User: The target is the PEP-CTERM sorting domain-containing protein from Sphingomonas sp. ID1715.

Target sequence: MVSGFVVYETEGVAQPNNTYFLSYYGLVKSGELNVDGYKVTWGAGTRLTTSDGEPAYGTKLIDRFIVDAFEGGDALNGLPFRDGFLNWQDNEGQSIRGGDLPITQAHIDSYRDGVRGAIDWGLSNDAANRVTFELTRVTLSPAVPEPATWALMISGFGLLGATARRRLSLPSRV

Starting nanobody, numbered sequentially: EVQLVESGGGVVQPGGSLRLSCVASRIDADGVTMAWYRQTPGNQRDWLATIIIDGRIIYADSVKGRFTVSRDNAKNTVYLQMNSLRPEDTALYYCRDEMNHYWGQGTLVTVSS

The two are predicted to dock like this:
């Protein structure tokens, strides 16, 4: 079971040296990702990234909206937290233009090839150390009372193997 | 499983140079957007540079002019050439697959005065 939220501002300065990627720091006010009781907390260090017409494998041009942080989670079974992310994607390159952050439900829904996420622990890319999930509901709304602030409410379904489920659900042997 | 293995870190004097390598397995390094990051103790990983599938390279302002990225597709390897190194460049350096969000384990660079 996956749930969470991201509260972010849309008035900020990107770090652009690239016509494809615009990255924004300091715009996330708060957020949380919860996967079967494991929590990642998102704050000002969390990065927002947009890509518009990004070259992808097989010569496709794609669009993405990404929320990620390299901190905010506890170690799990002795493996340090490494990365927690959400990745919205449109393989047709028709979602956004020029690095706009989403401010409408239609905009966030235009990423039609889904929104996937993962949490990684440890120092290797062992699949047993990554939990992946797909979101089944995403709602974007103004975060009243603050102007130019938006809230993504998310929920979804984990694609957990037996090993990853065991890692998330431990009590240790007692 | 995708693996990214950094190497080439070491100890170097200020003003020196190092070349880091990131060898990819189970993905093609020219089939994804690849990036370099670094991390000092107590801080988040900082983005340094990105090489896009089409070969374009983007640098953070803090390293532009001193660091150069390249890719050797025959060796499935992305490189970071670091010149004019300073003590503040001391960090653990990581490569990352920006499309699938995979990290390497890192290689340590120490610039001692």
């Amino acid at each position: 079971m996956v749930s969470g939220f991201v509260v972010y501002e849309t008035e900020g300065v990107a770090q652009p040296n690239n016509t494809y990627f615009l990255s924004y720091y300091g715009l996330v006010k708060s957020g949380e990702l919860n996967v079967d009781g494991y929590k990642v907390t998102w704050g000002a260090g969390t990065r927002l990234t947009t890509s518009d017409g990004e070259p992808a494998y097989g010569t496709k041009l794609i669009d993405r909206f990404i929320v990620d942080a390299f901190e905010g989670g506890d170690a799990l079974n002795g493996l340090p937290f490494r990365d927690g992310f959400l990745n919205w994607q449109d393989n047709e390159g028709q979602s956004i233009r020029g690095g706009d952050l989403p401010i409408t439900q239609a905009h966030i829904d235009s990423y039609r090839d889904g929104v996937r996420g993962a949490i990684d622990w440890g120092l290797s890319n062992d699949a047993a150390n990554r939990v992946t999930f797909e979101l089944t509901r995403v709602t974007l709304s103004p975060a009243v009372p603050e102007p130019a602030t938006w809230a993504l409410m998310i929920s979804g379904f984990g694609l957990l193997g037996a090993t990853a489920r065991r890692r998330l659900s431990l009590p240790s042997r007692v | 499983e995708v693996q990214l293995v950094e190497s080439g870190g070491g100890v170097v004097q200020p003003g020196g140079s190092l070349r880091l390598s990131c060898v990819a397995s189970r993905i093609d390094a020219d089939g994804v957007t690849m990036a370099w990051y670094r991390q000092t103790p107590g801080n988040q990983r900082d983005w340094l540079a990105t090489i896009i599938i089409d070969g374009r390279i983007i640098y953070a302002d803090s390293v532009k002019g001193r660091f150069t990225v390249s890719r050797d597709n025959a060796k499935n390897t992305v490189y970071l050439q670091m010149n004019s190194l300073r003590p503040e460049d001391t960090a653990l350096y990581y490569c990352r697959d920006e499309m699938n969000h995979y990290w390497g384990q890192g290689t340590l660079v120490t610039v001692s005065s």

Model: All structures and binding outcomes here are predictions, with no experimental measurements behind them.

User: Would ordering T33V give me a better binder than I have now?

Model: No, it is predicted to be far worse. In CDR1, binder T33 hydrogen-bonds to target E54. Valine is similar in size but lacks the hydroxyl, which may explain why no reliable complex emerges.

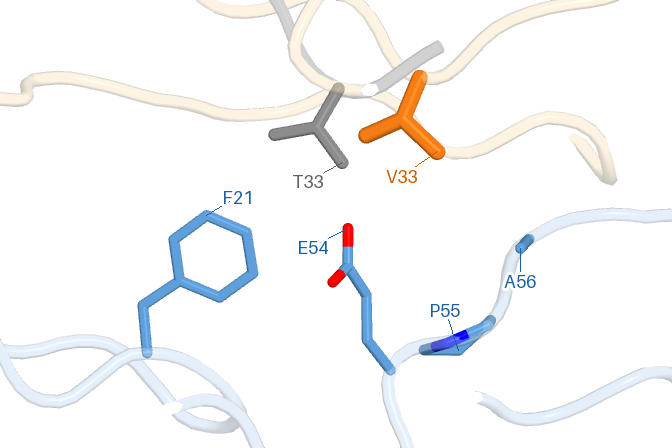
T33V, with the old side chain gray, the new one orange, and target F21, E54, P55 and A56 blue. These views use one predicted model apiece and draw its polar contacts as dashes; the text goes by what most predictions agree on, which may be fewer bonds.

User: Does T33F improve recognition of the target?

Model: No, predicted recognition worsens sharply. Phenylalanine adds bulk and cannot make the hydrogen bond to target E54 either. The binder again cannot be placed with confidence.

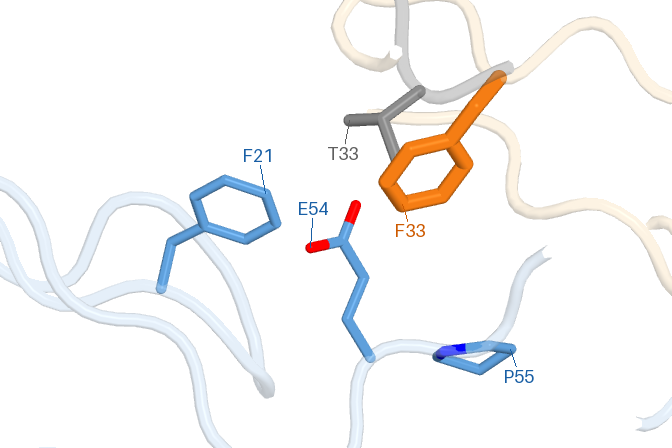
T33F beside target F21, E54 and P55.

User: True or false: I58D weakens binding.

Model: False, predicted binding strengthens. This CDR2 isoleucine rests against target N18. Aspartate keeps that contact and adds a hydrogen bond, plausibly suiting the polar amide. This variant becomes the baseline.

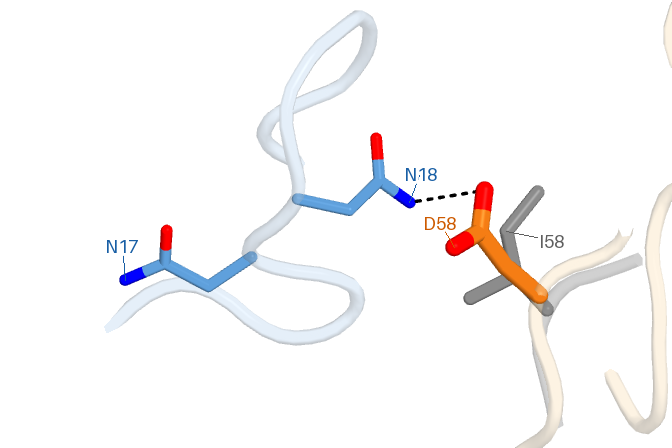
I58D beside target N17 and N18.

User: Would combining R56F, R96L, M99S and Y102H give me a better binder?

Model: No, a far worse one is expected, with no dependable structure. In the baseline, binder R56 contacts target Y20, binder M99 meets target Y57 and I62, and binder Y102 meets target N125 and R130. Binder R96 forms salt bridges with target D68 and D83, which leucine cannot do. That is a plausible cause, but no edit is isolated.

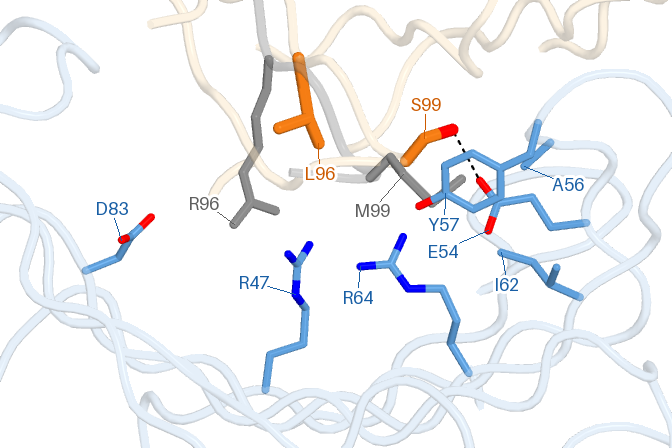
M99S and R96L amid target R47, Y57, I62, R64 and D83.

User: Does I52R improve recognition?

Model: No, modelled recognition is much worse. Binder I52 in CDR2 nestles against target Y20, F21 and P55. A long, charged arginine probably suits this largely nonpolar patch poorly, though its placement is too uncertain to show how.

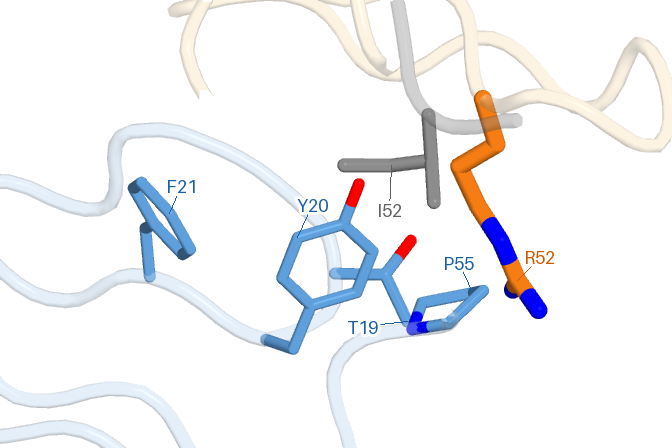
I52R beside target T19, Y20, F21 and P55.

User: True or false: T50K makes a weaker binder.

Model: True, it is predicted to be weaker. The CDR2 threonine only grazes target F21, whereas lysine presses against it. Meanwhile, binder R96, M99 and H101 lose contacts with target F70, Y57 and N87, respectively, suggesting that the longer side chain disturbs how CDR3 sits.

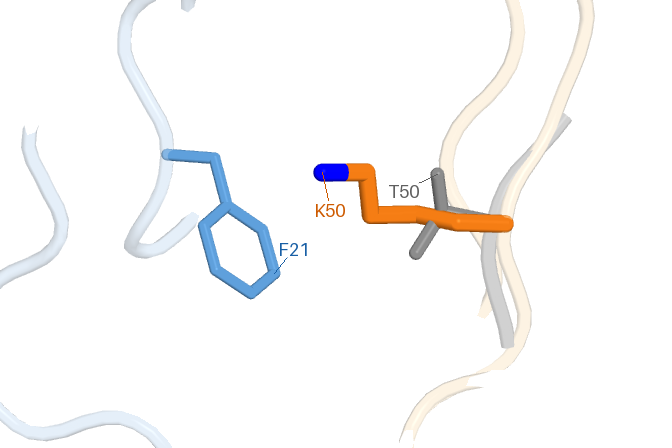
T50K beside target F21.

User: Would I get a better binder with T33N, E98D, N100H and Y102F together?

Model: No, the prediction is far worse. Binder N33 hydrogen-bonds to target Y20 and the P55 backbone instead of E54. The edited CDR3 residues keep their contacts, and binder D98 also meets target F21, but binder Y37 loses its packing against target F70. The lost bond to target E54 may matter, though the edits cannot be separated.

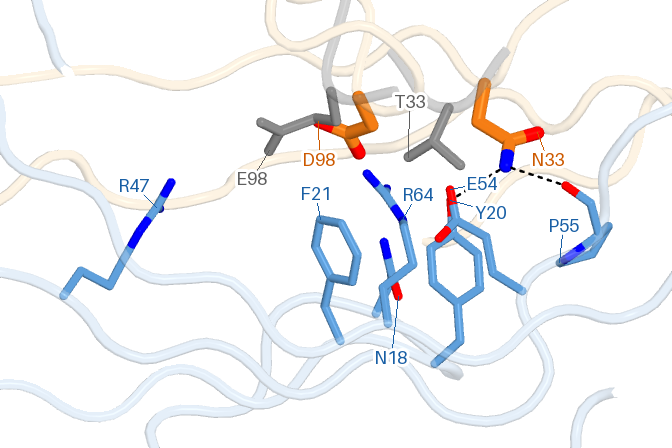
T33N and E98D amid target Y20, F21, E54, P55 and R64.

User: Does T33Y confer better recognition?

Model: No, predicted recognition worsens. Tyrosine retains threonine's contact with target F21 but loses the hydrogen bond to target E54. Several CDR2 contacts also disappear, perhaps because the ring needs more room.

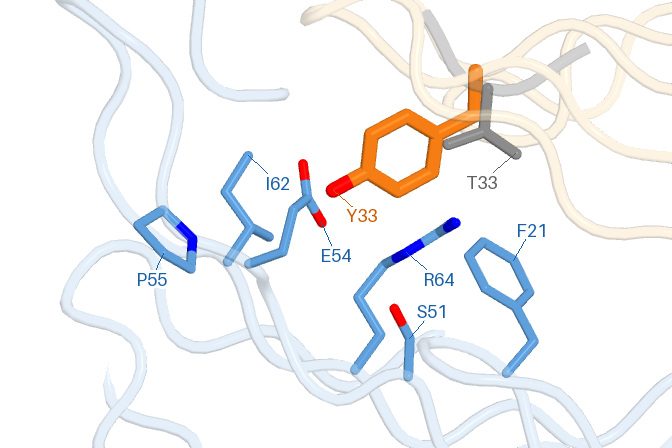
T33Y beside target F21, E54, P55 and I62.

User: True or false: T33V weakens binding when the baseline carries I58D.

Model: True, computed binding is much weaker. Valine only brushes target E54, and both it and binder I52 lose their packing against target F21. Since valine nearly matches threonine's shape, the hydroxyl appears to be important.

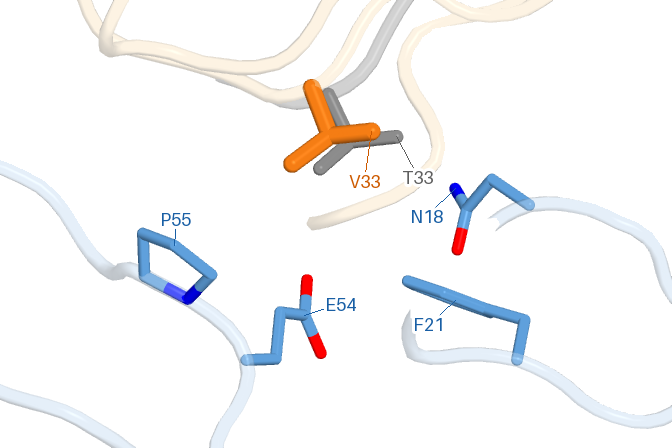
T33V beside target N18, F21, E54 and P55.

User: Would ordering G31K get me a better binder?

Model: No, an equivalent one is predicted. Like glycine, lysine at this CDR1 position only skims target Y57, and its charge finds no evident partner. The baseline keeps glycine.

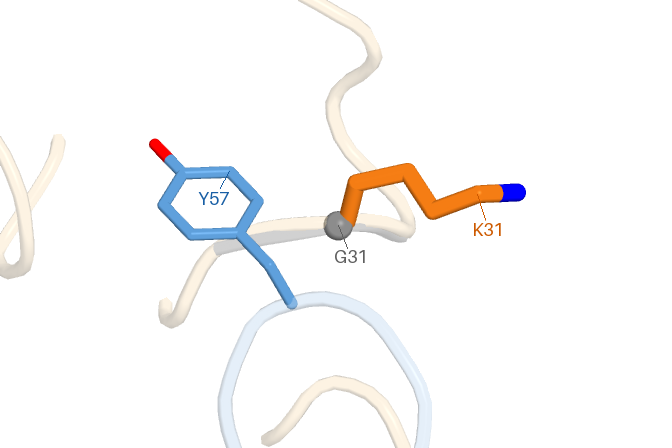
G31K beside target Y57.

User: Does I53S improve recognition?

Model: Yes, predicted recognition improves. The CDR2 isoleucine touches target P55, A56 and G58, while serine keeps only P55. Binder E1 also loses contacts, including a potentially repulsive approach to target D126. A smaller residue may fit more easily, but the contacts do not clearly explain the gain. I53S joins I58D in the baseline.

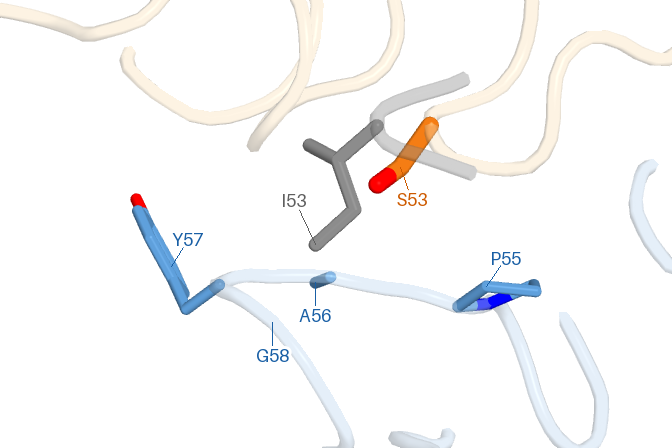
I53S beside target P55, A56, Y57 and G58.

User: True or false: S53M, R56Q, E98Y and H101P together weaken binding.

Model: True, binding is expected to be far weaker, and no trustworthy complex emerges. In the baseline, binder S53 and R56 touch target P55 and Y20, respectively. Binder E98 forms a salt bridge with target R47, which tyrosine cannot replace. Binder H101 lies against target I66 and F85 and hydrogen-bonds to target N87 and R130, an arrangement proline could distort. Any of these edits might contribute.

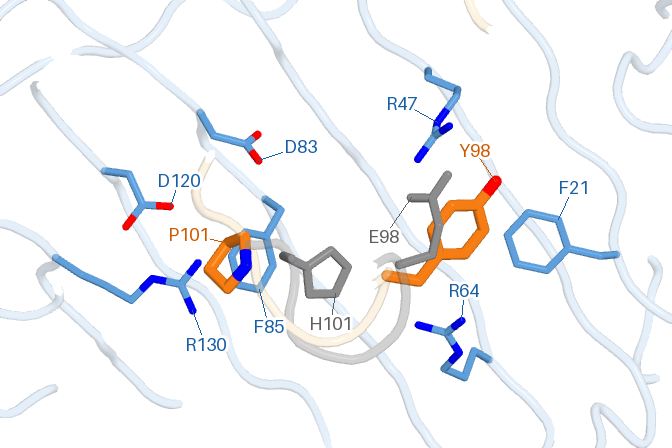
H101P and E98Y overlaid on the baseline's pose, near target R47, R64, F85 and R130.

User: Would R56V give me a better binder?

Model: No, it is modelled as about equivalent. Valine preserves this CDR2 arginine's contact with target Y20 and also reaches target N18, so the positive charge seems dispensable. The baseline keeps arginine.

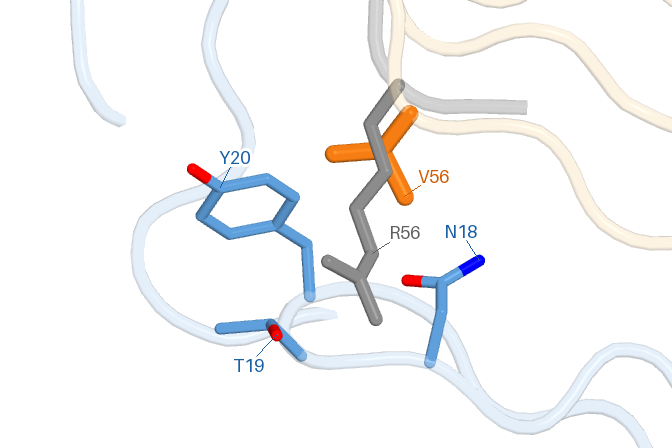
R56V beside target N18, T19 and Y20.

User: Is recognition improved by R56A?

Model: No, predicted recognition is essentially unaffected. Alanine scarcely reaches target Y20, suggesting that arginine's packing there contributes little. The edit is not kept.

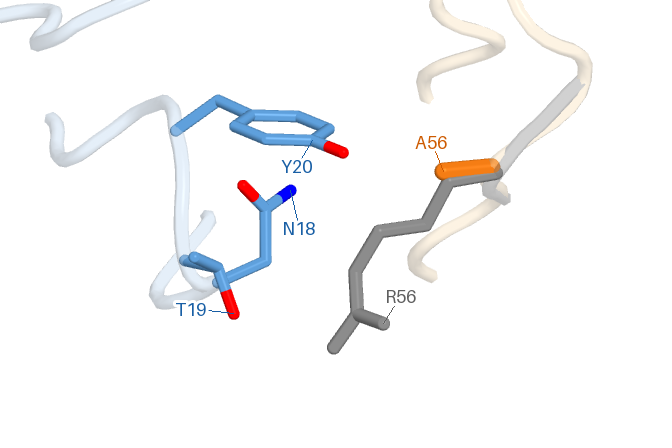
R56A beside target N18, T19 and Y20.

User: True or false: Y102N makes the binder weaker.

Model: False, its predicted binding barely shifts. The CDR3 tyrosine leans on target R130, while asparagine meets target N125 instead. The ring appears optional, although the baseline retains it.

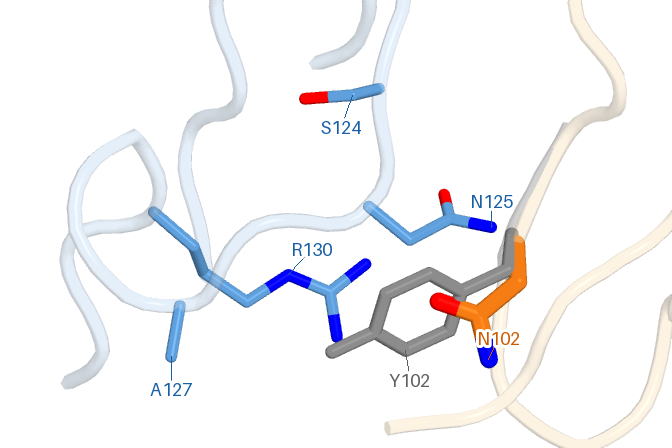
Y102N beside target S124, N125, A127 and R130.

User: Would a variant with V32I, R56K, E98K and Y102F bind better?

Model: No, it is predicted to bind far worse. Binder I32 and F102 keep their respective contacts with target Y57 and R130, while binder position 56 shifts from target Y20 to T19. E98K reverses a charge and loses the salt bridge to target R47, and framework residues Y37 and R45 lose hydrogen bonds. The reversal is a reasonable suspect, but it is not tested alone.

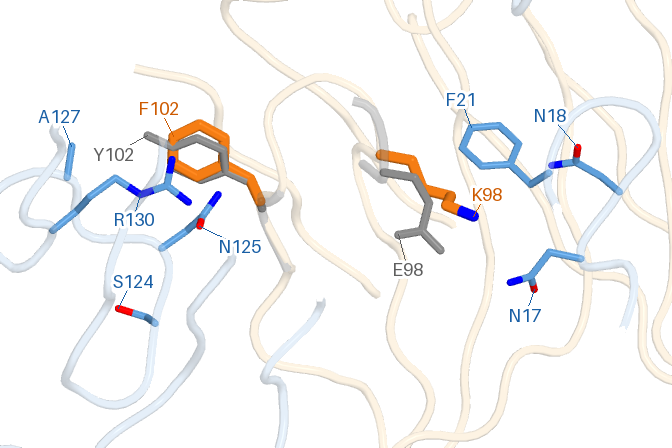
E98K and Y102F amid target N18, F21, N125 and R130.

User: Do G31S, I52L, S53A and D58L together improve recognition?

Model: Yes, modelled recognition improves. Binder S31 keeps a backbone hydrogen bond with target Y57 and now also rests against it. Binder L52 adds target F21 to its contacts with Y20 and P55, and binder A53 stays on target P55. Binder L58 trades aspartate's hydrogen bond to target N18 for packing against target P16, Y20 and F21. Fuller coverage of this nonpolar patch may explain the gain, though no single edit can take credit. All four enter the baseline.

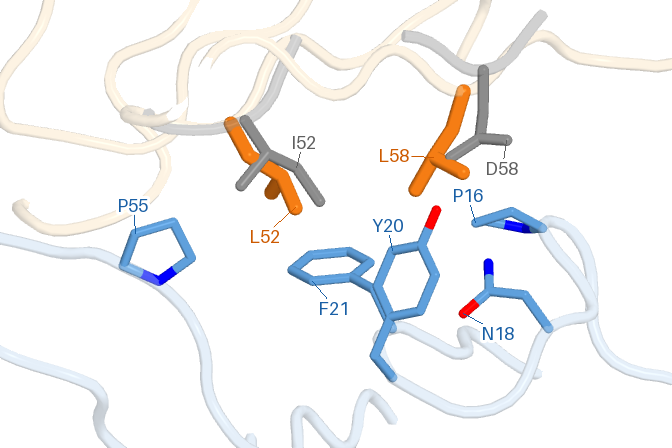
I52L and D58L amid target P16, N18, Y20, F21 and P55.

User: Which design is best overall?

Model: The one carrying G31S, I52L, I53A and I58L relative to the start, which it is predicted to outperform by a wide margin.

Its sequence is: EVQLVESGGGVVQPGGSLRLSCVASRIDADSVTMAWYRQTPGNQRDWLATILADGRILYADSVKGRFTVSRDNAKNTVYLQMNSLRPEDTALYYCRDEMNHYWGQGTLVTVSS

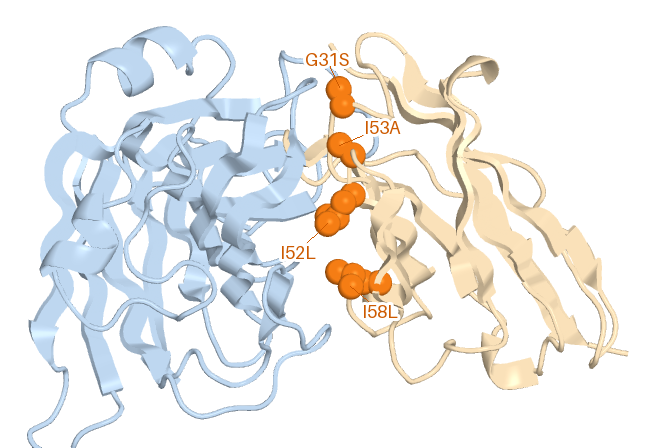
The final complex, with the target pale blue, the binder pale orange and side chains that differ from the start as orange spheres.

User: What does this target want from a binder?

Model: The predictions favor threonine at binder position 33, hydrogen-bonded to target E54. In CDR2, they favor an aliphatic residue at 52 against target Y20, F21 and P55, and a small one at 53. Binder position 58 can use aspartate to bond with target N18 or, alongside the accompanying edits, leucine to cover the nonpolar patch.

In CDR3, the best model pairs binder R96 with target D68 and D83, binder E98 with target R47, and binder H101 with target I66, F85 and N87. Keeping these looks prudent, although they are only changed in combinations. Framework residues Y37, R45 and W103 gather around target F70 but are untested.

Binder positions 31, 56 and 102 tolerate the single edits tried. The predictions argue against replacing binder T33, placing long, positively charged side chains at 50 or 52, or using combinations that remove the CDR3 salt bridges.